# Mutating a minibinder against a Desulfovibrio exonuclease domain

The target is an exonuclease domain-containing protein from Desulfovibrio.

Target sequence: MSVFCAIDYETCGPERYAACSIGLVRIENGRLGKSFVHLIRPPSRRVLFTDVHGLTWRDLCNQPTYPELWPVIADFVQGCDGFVAHNASFDRSVWRSCCETFGLPDPNLPFYCTLKGSRATLNLSSYRLNIVCSSLGIPLNHHEALSDALGCAAIFLELGRRGLDVERMRLNPPARKKCRCS

Starting binder: QREIDVKRFDFADLDKKVEKRLSSPSPSSPSPSDSDHRTTIEVVRLALELIEQGKYDVVRERVR

Here is the predicted structure of the unmutated complex.
């Protein structure tokens, strides 16, 4: 694989499809490429987690919904072989929940986790994004989705340079279906 | 029915610009590996400056 896309979401509700911010950074041929950032109007005006992301309904109510933004997102990720995220099981769940809930054509790309990769490669007391970035000398403005996606992309590149097989970062397929077909 | 301003950055040119600048001292250890990481760090630093300065391309997209 030679084309990846780092992705970072913020959510504002308990539902995985309650995305309110997205940041994307293309990683092509071992180099950083184009990037994209946008706020998203969530399906409910009740906005949670403001203490984390700093966003309110006032910030979000005039933004496009996820389905409205989807043509731009889909075009941006076209040609990618996989997504990269720090703690990628979260971002995978948001991506898939949005596609399922809004009826969008999910390309079903694999997800690669820099937290998982960092655990396999580094010896740190914490593998939170800011700690991993600090340990690798990667600058981070850790309060913005694009900045966080950029930090994740840089971690991905450095772990690869240290010899980590990218497949060691690949998330397992989602949990198998409920097989209690009893 | 709505138009949105999409903020886009292109970091590829930064990469080339940074590699030009980093024709710096030749460490003897696995230098290519270290040089590539230094390049990535510098690209990230410049990218964060552009984000903070608001120096991005605004592309107006029509959405529904």
């Amino acid at each position: 694989m030679s084309v990846f896309c780092a992705i970072d979401y913020e959510t504002c509700g308990p539902e995985r499809y309650a995305a309110c911010s997205i940041g994307l950074v293309r990683i092509e041929n071992g180099r950083l490429g184009k990037s994209f950032v946008h706020l998203i109007r969530p399906p409910s005006r009740r906005v949670l987690f403001t203490d984390v992301h700093g966003l309110t309904w006032r910030d979000l109510c005039n933004q496009p919904t996820y389905p409205e933004l989807w043509p731009v997102i889909a075009d941006f990720v076209q040609g990618c072989d996989g997504f990269v995220a720090h703690n990628a099981s979260f971002d995978r769940s948001v991506w898939r929940s949005c596609c399922e809930t809004f009826g969008l054509p999910d390309p079903n790309l694999p997800f690669y986790c820099t937290l998982k990769g960092s655990r396999a490669t580094l010896n740190l007391s914490s593998y939170r994004l800011n700690i991993v970035c600090s340990s690798l000398g990667i600058p981070l403005n850790h309060h913005e989705a694009l900045s966080d996606a950029l930090g994740c992309a840089a971690i991905f590149l450095e772990l690869g340079r240290r010899g980590l097989d990218v497949e060691r970062m690949r998330l397992n397929p989602p949990a198998r279906k409920k097989c209690r077909c009893s | 029915q709505r138009e949105i301003d999409v903020k886009r950055f292109d970091f590829a040119d930064l990469d080339k610009k940074v590699e030009k600048r980093l024709s710096s001292p030749s460490p003897s250890s696995p230098s290519p590996s270290d040089s590539d990481h230094r390049t990535t760090i510098e690209v990230v630093r410049l990218a964060l400056e552009l984000i903070e300065q608001g120096k991005y391309d605004v592309v107006r997209e029509r959405v529904r």

All structures and outcomes here are a model's predictions, plausible but untested by experiment.

## Arg2 to Gln, Leu48 to Ala

Q: What happens when the binder's Arg2, in the first strand, becomes Gln and Leu48, in the second helix, becomes Ala?

A: Predicted binding is reduced, so the starting design remains the parent. Gln2 loses arginine's hydrogen bond to the backbone of target Asn62 and only grazes Glu68. Leu48 rests against target Pro139, Leu140 and Ser147, which the short alanine cannot reach. Either loss could be responsible.

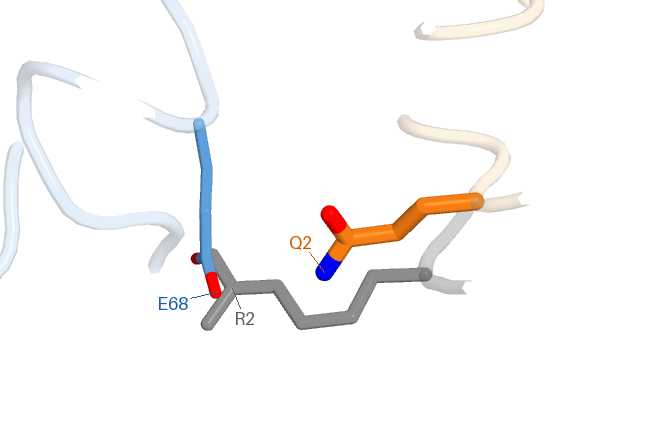
Arg2 to Gln near target Glu68, with the old side chain overlaid in gray, the new one in orange and the target in blue. Only one of the repeated predictions is pictured each time, with dashes for its possible hydrogen bonds; only those that persist from model to model count as bonds in the text.

## Phe11 to Thr

Q: How does the binder fare with Thr replacing Phe11 in its first helix?

A: Predicted binding is essentially unchanged, and the parent stays. The ring's contacts with target Leu32, Gly33, Ser35 and Leu150 disappear. Threonine keeps the backbone hydrogen bond to Gly33 and adds one from its hydroxyl, which may compensate.

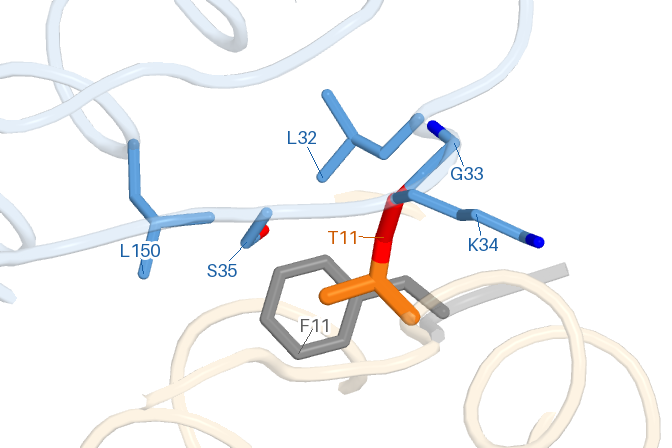
Phe11 to Thr beside target Leu32, Gly33, Lys34, Ser35 and Leu150.

## Arg8 to Ile, His37 to Phe

Q: What follows from mutating binder Arg8 to Ile in the first strand and His37 to Phe in the second helix?

A: The pair leaves predicted binding about the same and is not kept. Ile8 settles against target Lys34, Phe36 and Phe76. Phe37 touches target Leu136, Ile138, Glu158 and Arg161, but cannot make histidine's hydrogen bonds to Glu158 and the Leu136 backbone. New packing may offset lost polar bonds, which include the backbone link between binder Lys7 and target Val37.

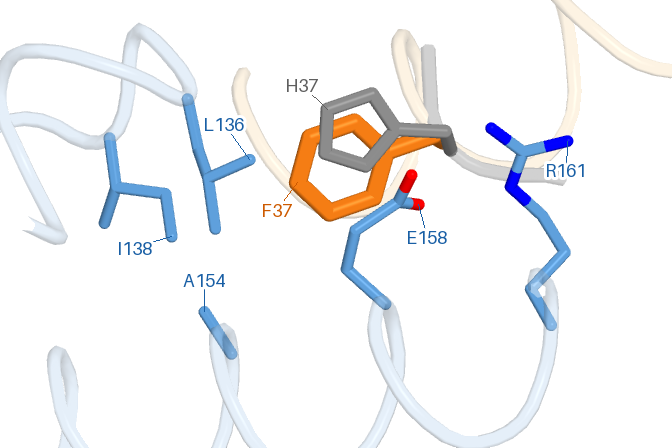
His37 to Phe among target Leu136, Ile138, Ala154, Glu158 and Arg161.

## Lys7 to Pro

Q: What is the effect of Lys7 to Pro in the binder's first strand?

A: This variant is dropped, with predicted binding reduced. Proline still touches target Val37 but, lacking an amide hydrogen, loses the backbone hydrogen bond to it. The previous variant loses that bond without a net cost, so proline's rigid ring probably also disturbs how the strands pair.

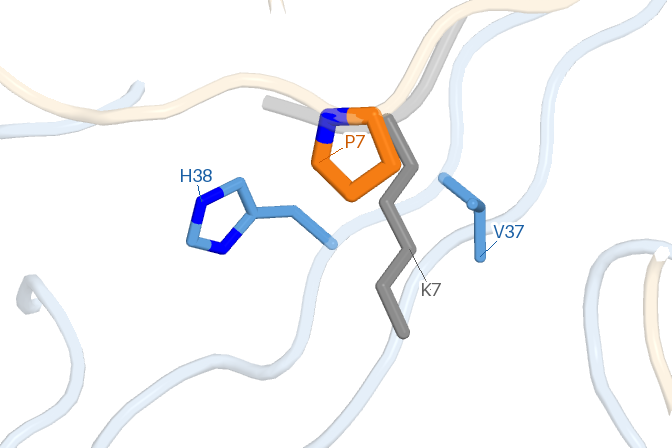
Lys7 to Pro next to target Val37 and His38.

## Glu61 to Arg, Val63 to Asn

Q: In the binder's second strand, what do Glu61 to Arg and Val63 to Asn do?

A: They reduce predicted binding, and the parent stands. Glu61 and Val63 lean on Val72 and Glu68 of a target helix, while neither replacement holds a steady contact. Polar asparagine generally suits a strand less well than valine, but this variant cannot separate the mutations.

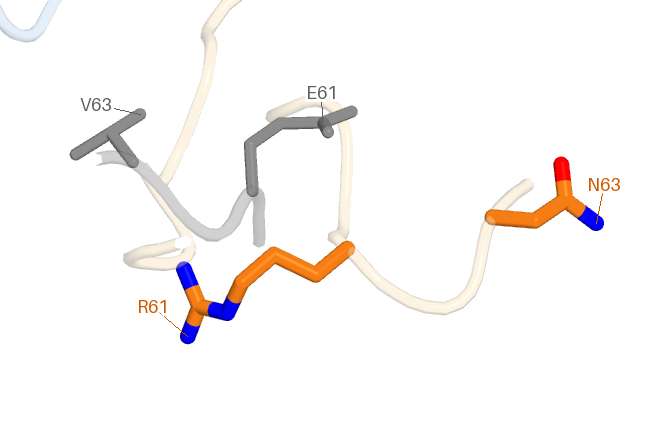
Glu61 to Arg and Val63 to Asn, with no target residue close enough to draw.

## Arg2 to His, Val63 to Ile

Q: Suppose binder Arg2 becomes His and Val63 becomes Ile?

A: Predicted binding holds roughly level, so neither is adopted. Ile63, branched and nonpolar like valine, preserves the contact with target Glu68. His2 gives up the bond to target Asn62 but also removes a positive charge near target Arg41. Arg2 seems replaceable, hinting that Leu48 to Ala is the costlier mutation in the first variant.

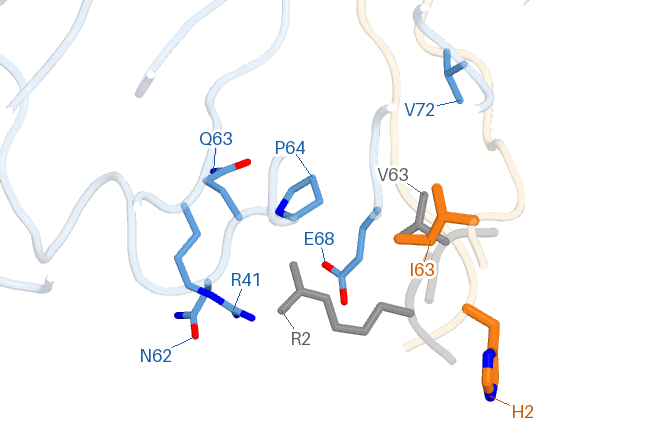
Arg2 to His and Val63 to Ile, with target Arg41, Asn62, Gln63, Pro64, Glu68 and Val72.

## Ile41 to Leu

Q: What comes of Ile41 to Leu in the binder's second helix?

A: Predicted binding is reduced, and Ile41 stays. Isoleucine lies against Gly137 and Pro139 in a target loop, whereas leucine meets Ile138 instead. The two are equal in size, so shape is the likely cause: isoleucine branches closer to the backbone.

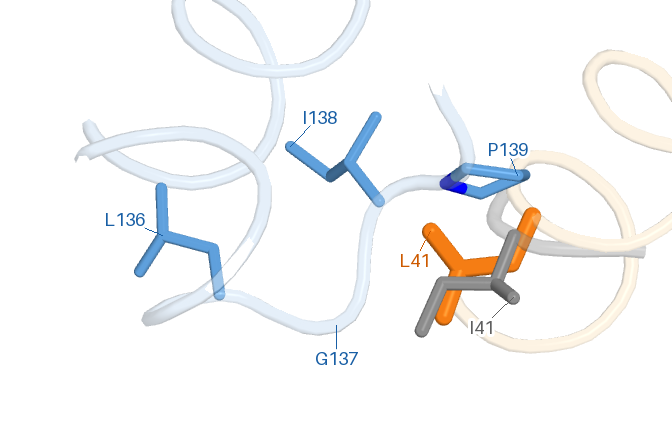
Ile41 to Leu against target Leu136, Gly137, Ile138 and Pro139.

## Glu19 to Pro, Leu48 to Ser

Q: How does the binder respond to Glu19 to Pro in its first helix, with Leu48 to Ser in its second?

A: The result is reduced predicted binding, and both are discarded. Pro19 removes a salt bridge to target Arg31 and may strain the helix. Small, polar Ser48 abandons target Pro139, Leu140 and Ser147 and just brushes Leu150. Shrinking Leu48 again accompanies a decline, though proline could share the blame.

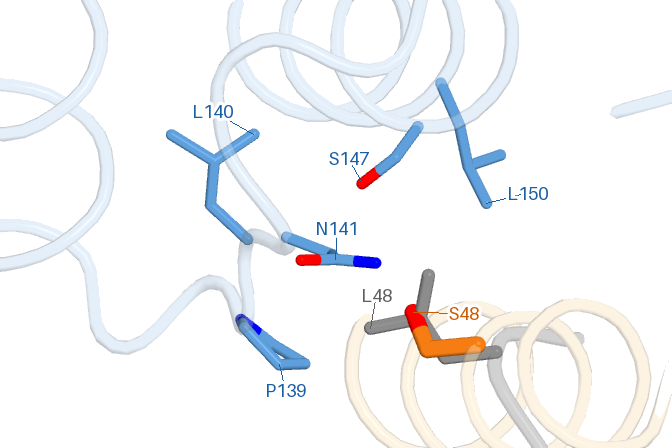
Leu48 to Ser near target Pro139, Leu140, Asn141, Ser147 and Leu150.

## Phe9 to Ile, Glu61 to Arg

Q: What about Phe9 to Ile in the binder's first strand, together with Glu61 to Arg?

A: Predicted binding is improved, and this variant becomes the parent. Ile9 loses the ring's contact with target Leu146 but keeps the backbone pairing with Ser35 and gains another hydrogen bond there. Arg61 now forms a salt bridge with target Asp75, absent when it is paired with Asn63. Both a strand-favoring isoleucine and a complementary charge could help, and neither is tested alone.

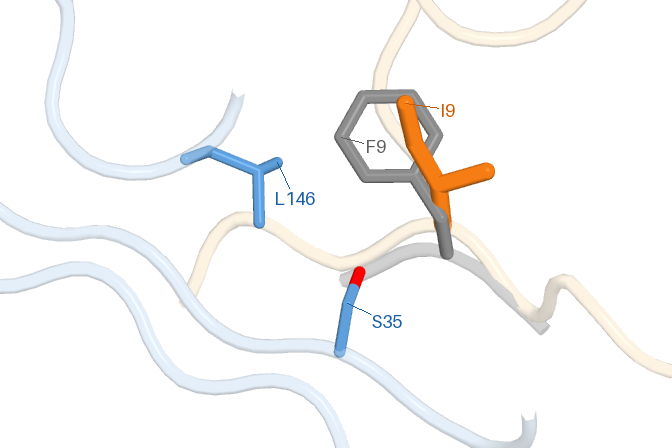
Phe9 to Ile beside target Ser35 and Leu146.

## Phe11 to Leu

Q: In this parent, what does binder Phe11 to Leu do?

A: It improves predicted binding and is carried forward into a new parent. Leucine no longer reaches target Val25, but retains Leu32, Gly33, Ser35 and Leu150, along with the backbone bond to Gly33. Elsewhere, binder Arg61 gains contact with target Val72. The contacts do not clearly explain the gain. Leucine may fit more easily than a rigid ring while keeping the packing that threonine loses.

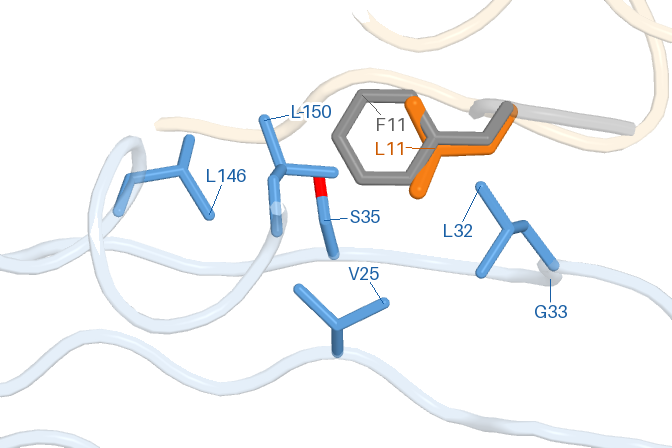
Phe11 to Leu among target Val25, Leu32, Gly33, Ser35, Leu146 and Leu150.

## Glu19 to Lys, Ala47 to Glu

Q: What happens with binder Glu19 to Lys, plus Ala47 to Glu in the second helix?

A: Predicted binding is sharply reduced, so the parent is retained. Lys19 turns the salt bridge with target Arg31 into a meeting of like charges. Glu47 hydrogen-bonds to target Ser35, but presses a charged side chain against nonpolar Leu150, which alanine scarcely touches. Repulsion and the cost of burying a charge may both contribute.

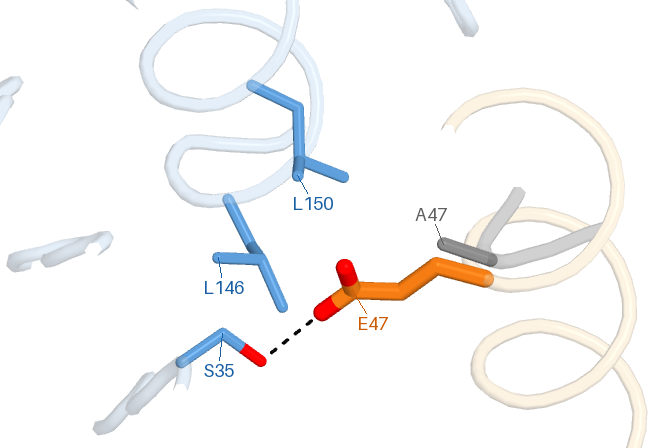
Ala47 to Glu near target Ser35, Leu146 and Leu150.

## Asp15 to Glu

Q: What is the result of Asp15 to Glu in the binder's first helix?

A: No real change appears in predicted binding, and Asp15 stays. Either acid forms the salt bridge with target Arg31, whose long, flexible side chain can presumably accommodate both lengths.

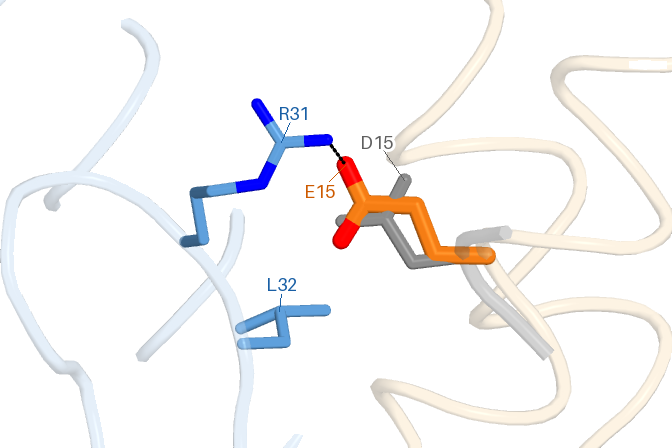
Asp15 to Glu beside target Arg31 and Leu32.

## Ile41 to Val

Q: How does Val fare in place of binder Ile41?

A: Predicted binding is virtually unchanged, and the parent stands. Valine keeps the contact with target Gly137 that leucine loses in the earlier parent. Since valine branches near the backbone as isoleucine does, this supports the idea that shape matters here.

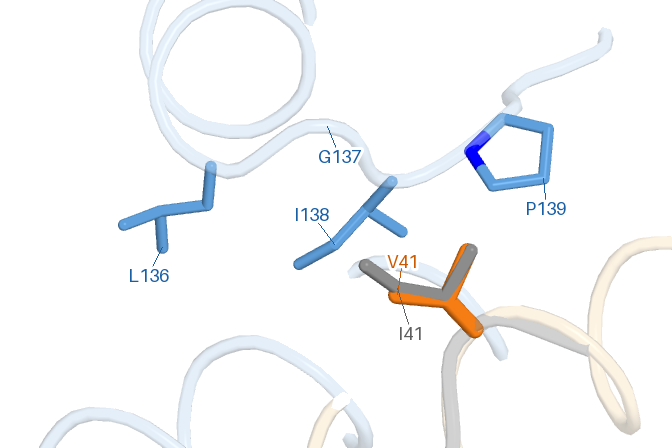
Ile41 to Val against target Leu136, Gly137, Ile138 and Pro139.

## Arg8 to Ile

Q: What does binder Arg8 to Ile do on its own?

A: It leaves predicted binding much as before and is not kept. Arginine only skims target Ser35, while isoleucine rests on Phe36. That added nonpolar contact apparently contributes little.

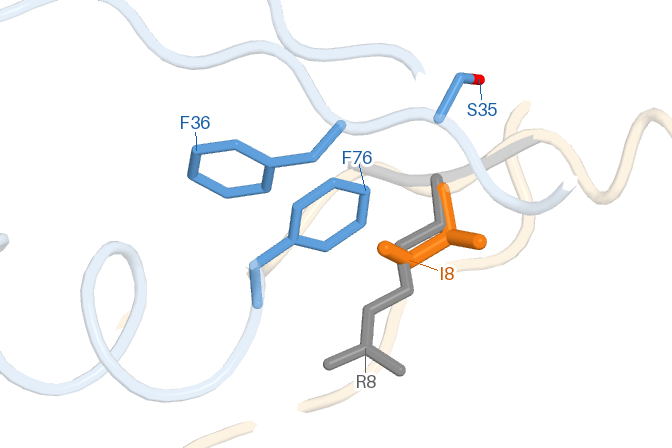
Arg8 to Ile near target Ser35, Phe36 and Phe76.

## Arg64 to Gln

Q: What follows from Arg64 to Gln at the binder's C-terminus?

A: Predicted binding stays about level, so Arg64 remains. Neither side chain has a lasting contact with the target, which probably explains why removing the charge matters so little.

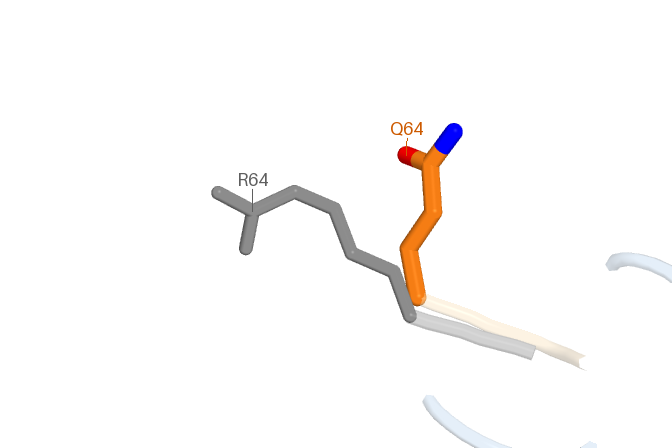
Arg64 to Gln, with no target residue close enough to draw.

## Ser33 to Glu, Arg62 to Thr

Q: What if binder Ser33, in the loop between the helices, becomes Glu and Arg62, in the second strand, becomes Thr?

A: The variant is set aside with predicted binding essentially unchanged. Ser33 is only fleetingly near target Arg31, whereas Glu33 touches target Arg161 and hydrogen-bonds to it through its backbone. Position 62 stays clear of the target either way. A contact from a presumably flexible loop may be worth little.

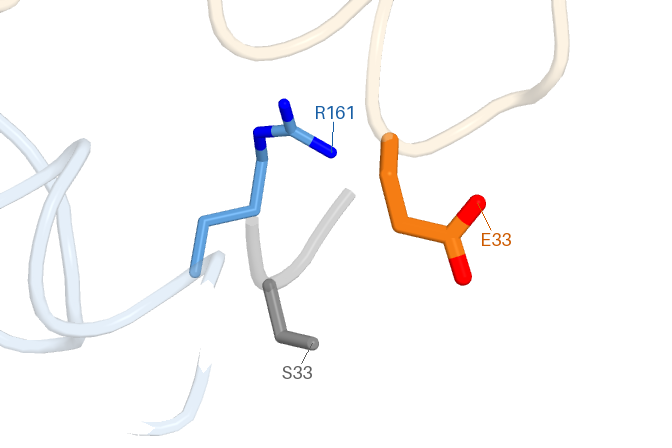
Ser33 to Glu beside target Arg161.

## Ser31 to Phe

Q: In the same binder loop, what does Ser31 to Phe do?

A: Predicted binding is again about the same, and the parent stays. Like serine, the ring finds no steady partner on the target, so its nonpolar surface appears to go unused.

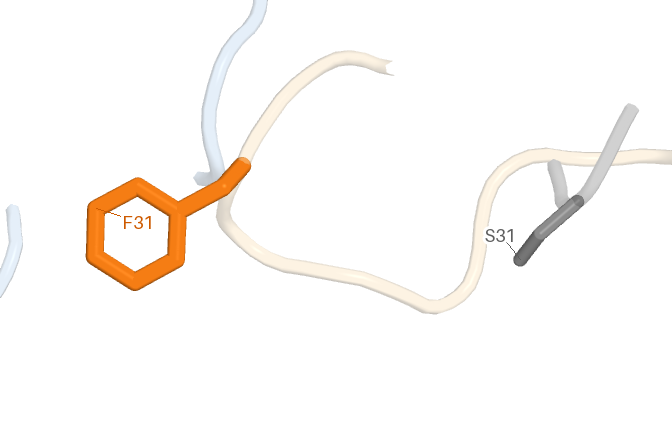
Ser31 to Phe, with no target residue close enough to draw.

## The best design and what the target wants

The best design carries Phe9 to Ile, Phe11 to Leu and Glu61 to Arg. Its predicted binding is greatly improved over the start, and its interface is modelled with confidence.

Final binder: QREIDVKRIDLADLDKKVEKRLSSPSPSSPSPSDSDHRTTIEVVRLALELIEQGKYDVVRRRVR

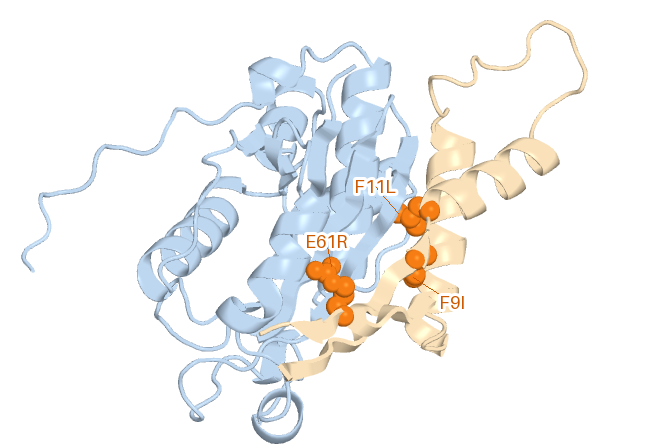
The final complex, with the target in pale blue, the binder in pale orange and the mutated side chains as orange spheres.

The predictions favor a binder whose backbone, from positions 5 to 11, hydrogen-bonds along the target strand from Gly33 to His38. Ile suits position 9, at least alongside Arg61, and Leu is the best residue tried at 11, against target Leu32 and Leu150.

On the second helix, they favor nonpolar side chains shaped to the target loop from Gly137 to Leu140: Ile or Val at 41, and Leu at 48. Around this core, they favor complementary charges, with acids at binder positions 15 and 19 facing target Arg31, and Arg61 facing target Asp75. Val or Ile suits binder position 63. The mutations tried at binder positions 8, 31, 33, 62 and 64 make little difference.

The predictions argue against Pro at binder position 7 and Leu at 41. Less certainly, because these mutations come in pairs, they also argue against a small residue at 48, Pro or Lys at 19, Glu at 47 and Asn at 63.